The target is UDP-N-acetylglucosamine kinase from the Microgenomates group, or possibly one domain of it: MILFSGTAGSGKSFIAKRIEEKFKGIRINNDDIRDIFRDHIAPNYDLSQVDLQKLLIDYSKFLYKNISKINGFLILDSSMDRGFDMVEKTAETNKYKIFLIRLDLSEEILIKQIKQRIERDPEPYLLDLARQLEQHEKFSQRIVADYIISEQNFDRFENLFEEIDRRIN

The starting design is a 70-residue minibinder: MDYKKQEEKYNKLSRSSRINYHFLGLFEQAFIDDKEEAKQYVKFLIKLAKEDGFGDFEKAFRHFLKKLSS

In silico complex, binder last:
């Protein structure tokens, strides 16, 4: 089970797609439920009536429970900076080996990538980046990653793939 | 979190960007695992929404704070 740690703009999906191609894995992205909520639910409902945290937790539990029945190489394309303990317990219960990749790009690069992705009004997202970086730092102090990606080794996929191979063999 | 520094940056935003910050906050508060950290963030959003007259956001965040405090 491939897991990621990193903020918005850190490149999780780019790395996850490369691992999927190399190992013929199953990549799962949880951002789809957020996009459905933003685009279809939030405009039509009183948001104070929705327990967002419970909804997202229940969706994640349903998803992981069902994918745990699939024999294969799983790639969870989401940030473990929050909710890692539940995923770790699920992996242990189902006897998955974990490979945690931490993405540590400089704040300068994160800002550039957010501005590129959010053409219209990136400033709210840039303001929130400080909170996400604080969460990422707290996670990094508590949990040791198996592999660390920075701007210096971001294109060093052969090393990443060798370390993944060592874990699964 | 340094909410005084965050408020200073927020006050430099246009009204439109402030509204979008609160839309982002609706989702980000749900992803905070630590209840006390989530409460502090939601209290911060309530303060900003109240000061700017964003009544619908204030109502939503007050509801979330009540659930976090139960």
């Amino acid at each position: 089970m491939i897991l990621f740690s990193g903020t918005a703009g850190s490149g999780k999906s780019f790395i996850a797609k490369r691992i999927e191609e190399k190992f013929k894995g199953i990549r799962i992205n949880n951002d789809d439920i957020r996009d459905i909520f933003r685009d279809h639910i939030a405009p039509n409902y009183d948001l104070s009536q929705v327990d967002l945290q419970k909804l997202l937790i229940d969706y994640s539990k349903f998803l992981y429970k069902n994918i745990s029945k699939i024999n294969g190489f799983l790639i969870l394309d989401s940030s473990m900076d929050r909710g890692f303990d539940m995923v770790e317990k699920t992996a242990e219960t189902n006897k998955y080996k974990i490979f945690l990749i931490r993405l540590d790009l400089s704040e300068e690069i994160l800002i550039k990538q957010i501005k590129q992705r959010i053409e219209r009004d990136p400033e709210p997202y840039l303001l929130d980046l400080a909170r996400q970086l604080e969460q990422h730092e707290k996670f990094s102090q508590r949990i040791v990653a198996d592999y660390i990606i920075s701007e210096q080794n971001f294109d060093r996929f052969e090393n990443l793939f060798e370390e993944i191979d060592r874990r699964i063999n | 979190m340094d909410y005084k520094k965050q408020e200073e940056k927020y006050n430099k935003l246009s009204r439109s960007s402030r509204i979008n910050y609160h839309f982002l906050g609706l989702f980000e508060q749900a992803f905070i695992d630590d209840k006390e950290e989530a409460k502090q963030y939601v209290k911060f959003l309530i303060k900003l929404a109240k000061e700017d007259g964003f009544g619908d956001f204030e109502k939503a965040f007050r509801h979330f704070l009540k659930k976090l405090s139960s």

The site is mostly helical. The binder's second helix runs past target P124, Y125 and L127 toward F37 and L56, among charged target residues such as D121, R82 and R131. Every structure and change in binding here is computed from modelled interfaces, not measured. Each step makes substitutions in the reference, the best binder so far.

The first step is E28->D + F64->N. Binder E28 forms a salt bridge with target R131 near the like-charged D128, while F64 grazes target L47, V50 and L52. The result is a far better predicted binder and becomes the reference. D28 stays near D128 but now bridges both target R82 and R131, and N64 just brushes target Q53. The shorter acid may fit better between the arginines, though either substitution could be responsible.

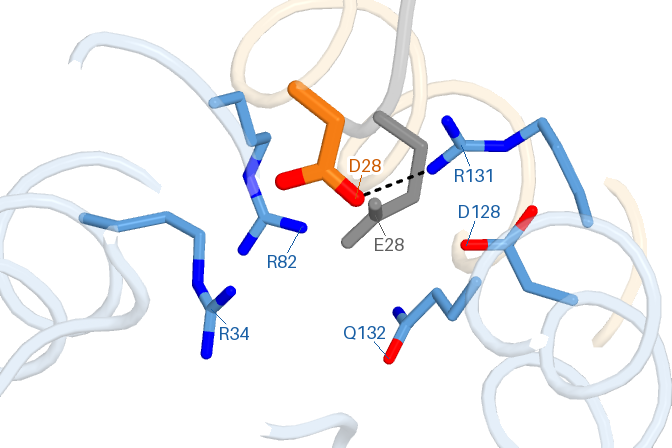
E28->D among target R82, D128 and R131, with the old side chain gray, the new one orange and target residues blue. Dashes in these pictures mark polar contacts in a single prediction; some don't hold up in repeat predictions, and the text doesn't count them.

Next comes Y21->F, at a ring lying against target P124, L127 and D128. Predicted binding is essentially unchanged, and the reference stays. Phenylalanine keeps all three contacts, suggesting that the hydroxyl adds little.

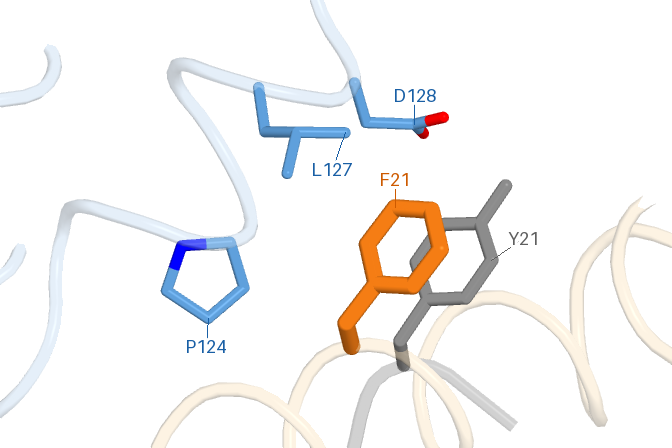
Y21->F beside target P124, L127 and D128.

In D28->Q + F57->V + K59->R, binder D28 holds the two target arginines, F57 touches target L47, and K59 has no steady partner. This is a much poorer predicted binder. It docks differently, with Q28 against target I41 and Y45, and V57 and R59 making no lasting contact. Losing the acid plausibly removes an anchor, but its effect is not isolated.

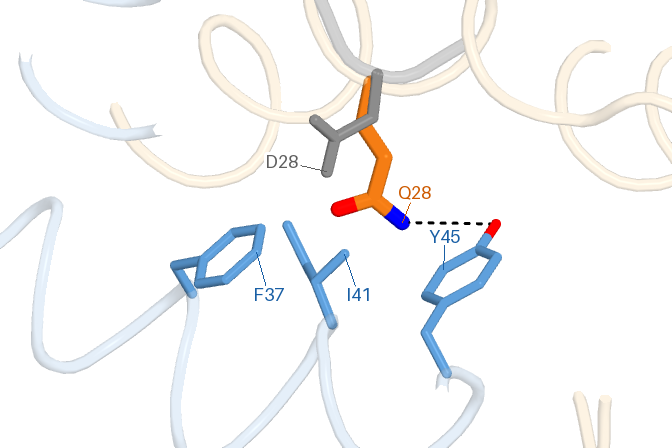
D28->Q near target F37, I41 and Y45, with the old binder laid onto the new pose.

S17->N + A30->Y + N64->Q replaces a serine that hydrogen-bonds to target D121 and two residues that skim target Q53. Predicted binding falls sharply. N17 keeps the bond, Y30 meets target L52 and Q53, and Q64 remains peripheral, but binder N20 loses its own bond to D121. The extra bulk may nudge the helix out of place.

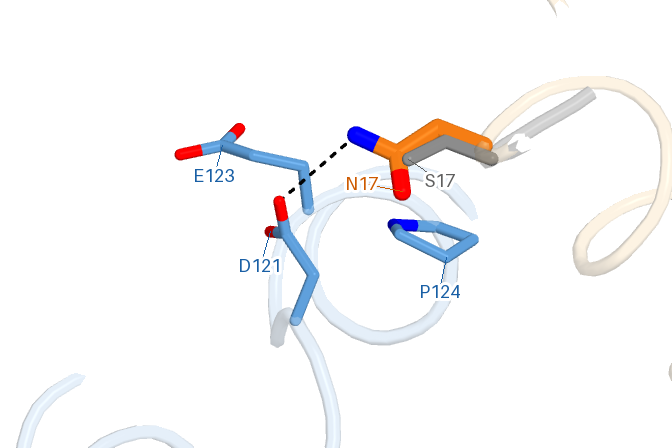
S17->N beside target D121, E123 and P124.

F23->N alters a ring resting on target R38, A42 and L47. The variant is a better predicted binder and takes over as the reference. N23 touches only R38, while binder A30 gains a backbone hydrogen bond to target Q53 and binder K67 pairs with target D51. A smaller, polar residue may let the binder settle more comfortably.

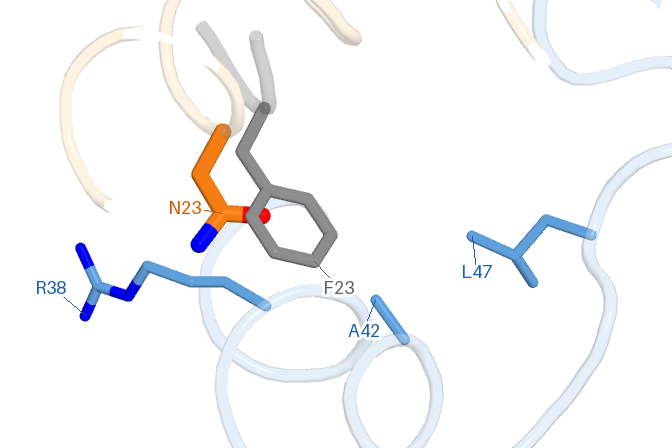
F23->N near target R38, A42 and L47.

With N20->R, the residue in question hydrogen-bonds to target D121. Out comes a poorer predicted binder. R20 lies on target P124 without that bond, so its length probably suits this spot less than a compact amide does.

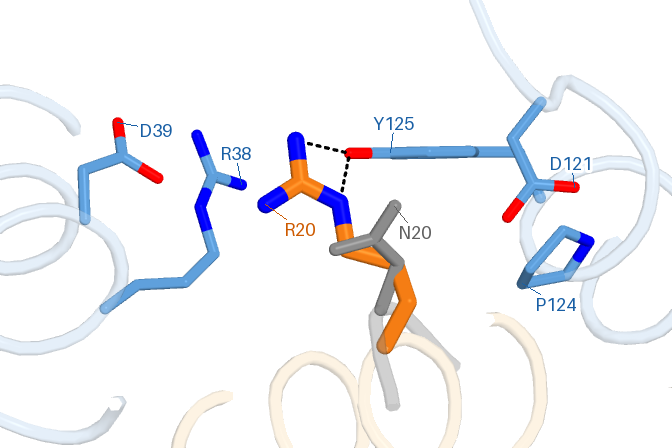
N20->R among target R38, D121, P124 and Y125.

Q6->M + N20->R repeats that substitution and also changes Q6, which touches target L127. This one is a far poorer predicted binder. M6 moves to target R131, and binder Y3 loses its contact there. R20 does form a salt bridge with target D121 this time, so restoring a link to that acid is apparently not enough.

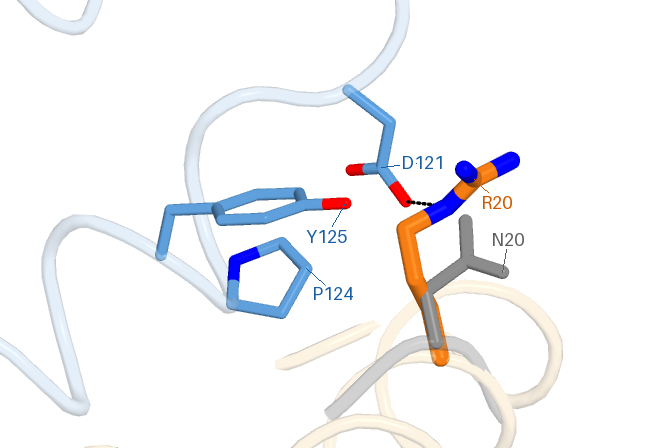
N20->R beside target D121, P124 and Y125.

Q6->M + Y21->F changes two residues that both touch target L127. The pair makes a poorer predicted binder. F21 keeps the tyrosine's contacts, while M6 spans target L127 and R131, and binder Y3 again loses R131. Since Y21->F was neutral alone, methionine is the likelier cause, perhaps by displacing Y3.

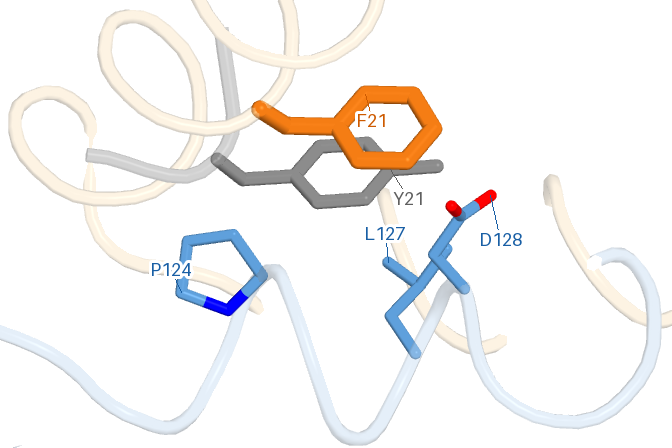
Y21->F against target P124, L127 and D128.

In A30->R + E37->M, the alanine's backbone hydrogen-bonds to target Q53 and the glutamate to target Q135. The design is a much poorer predicted binder. It adopts another pose, where R30 grazes target F62 and M37 has no steady partner. Position 30 may lack room for arginine, though the lost acid could matter too.

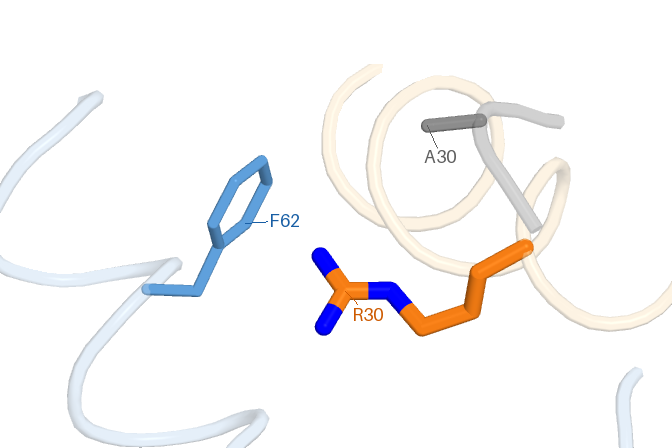
A30->R near target F62, with the old binder laid onto the new pose.

I32->M + D33->E + E37->D works on the loop after the second helix and just beyond. Binder I32 brushes target R82, R131 and Q135, and E37 bonds to Q135. Binder D33 bonds to the backbone of target G83 and F84 and pairs with R142. This gives a better predicted binder, the new reference. M32 stays marginal, E33 bonds to the backbone of target F84 and D85 while keeping R142, and D37 bridges to target K138. Retuning the acids' reach may help, but the three substitutions cannot be separated.

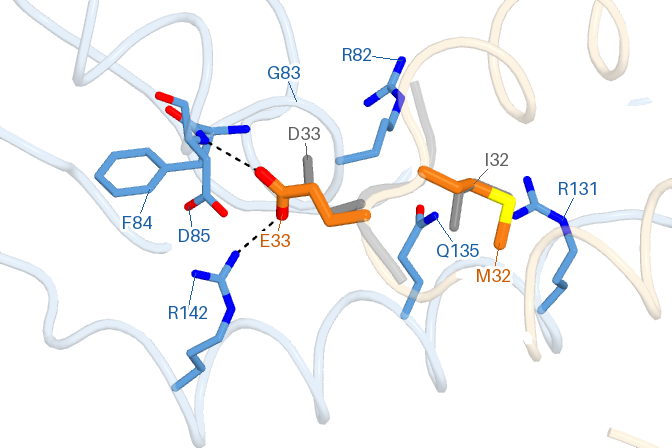
D33->E + I32->M beside target R82, G83, F84, D85 and R142.

N20->R + Y21->F + F27->Y involves the bond to target D121, the ring on target P124, L127 and D128, and a ring on target R34, F37 and L56. Predicted binding drops steeply. R20 pairs with D121 but sits near the like-charged target R38, F21 loses D128, and Y27 loses F37. Arginine is a natural suspect, having hurt on its own.

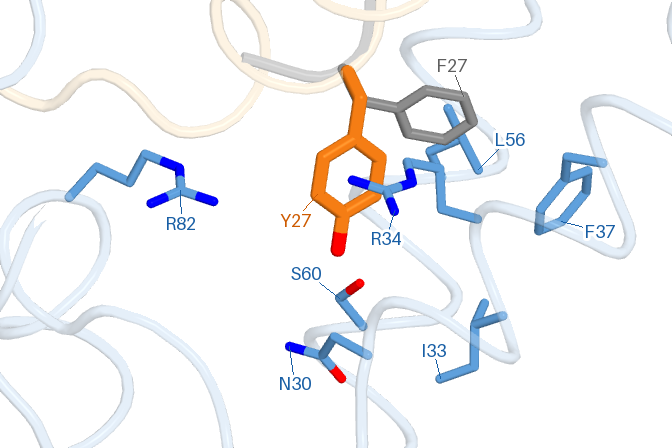
F27->Y among target R34, F37 and L56.

E8->K + F27->Y + F57->L revisits the ring on target R34, F37 and L56, along with two residues lacking steady contacts. It is about as good a predicted binder as the reference, which stays. K8 and L57 find no partners, and Y27 again loses F37. Tyrosine seems tolerable here, which points further toward R20 in the previous step.

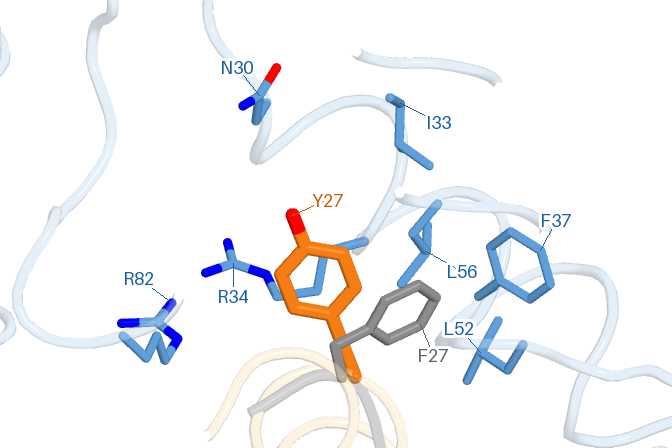
F27->Y near target R34, F37, L52 and L56.

In Y3->D + N20->K + D56->Y, binder Y3 leans on target R131, N20 bonds to target D121, and D56 lies near target D46, another acid. The outcome is a far poorer predicted binder. No reliable pose emerges, so contacts cannot explain the loss.

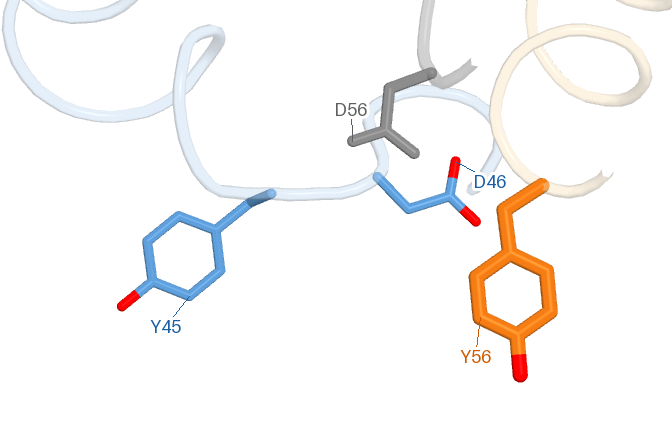
D56->Y near target Y45 and D46, with the variant laid onto the earlier design's pose.

N20->K + Y21->F + F27->N returns to the residues on target D121, on P124, L127 and D128, and on R34, F37 and L56. It too is a much poorer predicted binder. K20 touches target P43, P124 and Y125 without bonding to D121, F21 retains only L127, and N27 scarcely reaches R34 and L56. Giving up both the hydrogen bond and an aromatic ring probably loosens the helix.

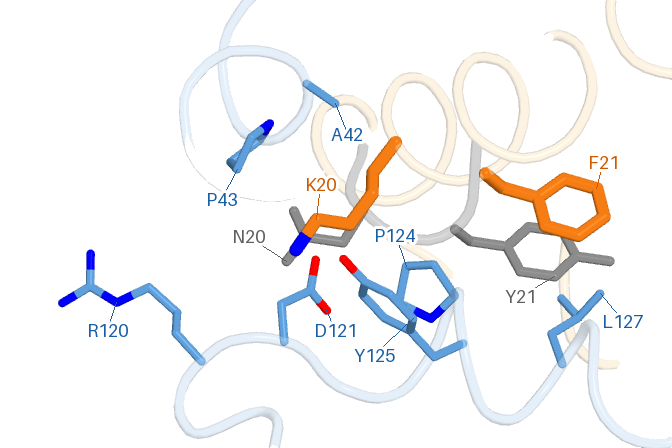
N20->K + Y21->F among target P43, D121, P124, Y125 and L127.

K9->R + Y41->F + K67->Q changes two residues touching target L127 and R131, respectively, and a lysine paired with target D51. Predicted binding is far weaker. The pose shifts, R9 meets target H40, and F41 and Q67 have no steady partners. Binder F27 and F31 also lose contacts, suggesting that outlying residues help position the center.

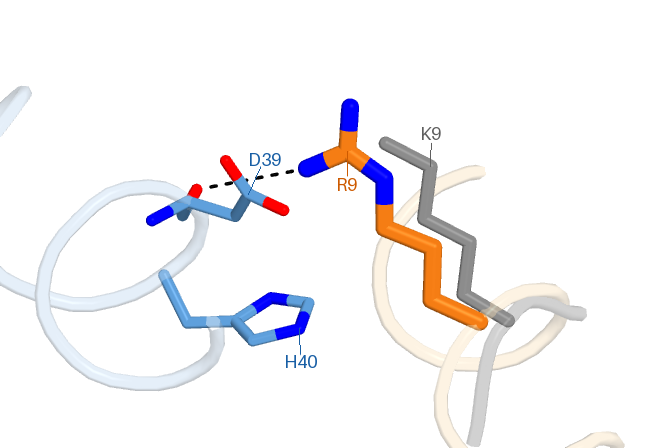
K9->R near target D39 and H40, with the old binder laid onto the new pose.

In E33->F + D56->E + A60->E, binder E33 holds the backbone of target F84 and D85 and pairs with R142. Binder D56 is near target D46, and A60 grazes target S48. This is a considerably poorer predicted binder. F33 lies against target Q53, I57, R82 and G83, E56 has no steady contact, and E60 approaches the like-charged D46. Lost polar bonds and fresh repulsion could both contribute.

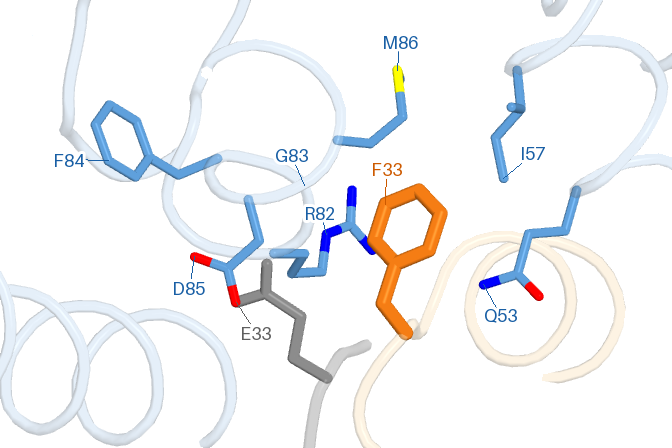
E33->F among target Q53, I57, R82, G83, F84 and D85.

The best design overall carries F23->N + E28->D + I32->M + D33->E + E37->D + F64->N. It is a far better predicted binder than the start, with a confidently modelled interface: MDYKKQEEKYNKLSRSSRINYHNLGLFDQAFMEDKEDAKQYVKFLIKLAKEDGFGDFEKAFRHNLKKLSS

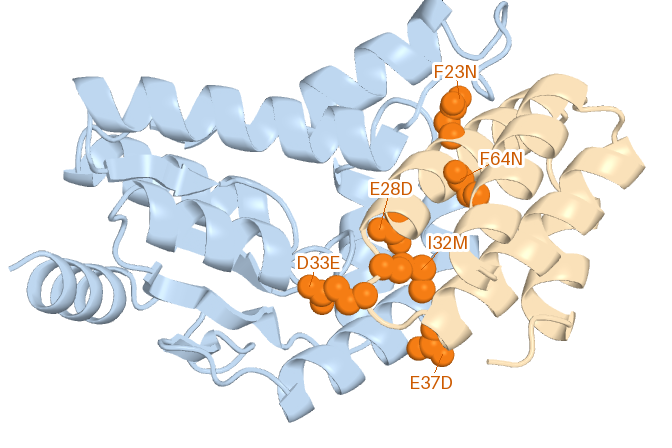
The final complex, with the target pale blue, the binder pale orange and side chains that differ from the start as orange spheres.

For this target, the predictions favor acids facing its basic residues: binder D28 between target R82 and R131, E33 at R142 and the nearby loop backbone, and D37 at K138. Binder S17 and N20 supply compact hydrogen-bonding groups for target D121. Aromatic rings carry much of the packing, with position 21 on target P124 and L127, position 27 on R34 and L56, and F31 on L56, R82 and M86. Either phenylalanine or tyrosine appears acceptable at 21 and 27, while position 23 prefers asparagine to phenylalanine.

The predictions disfavor a long, positive side chain at binder position 20, even when it reaches target D121, and probably methionine at 6. More tentatively, because the evidence comes from combined substitutions, they favor keeping position 30 small, retaining the acids at 28, 33 and 37, and preserving the outer contacts of binder K9, Y41 and K67.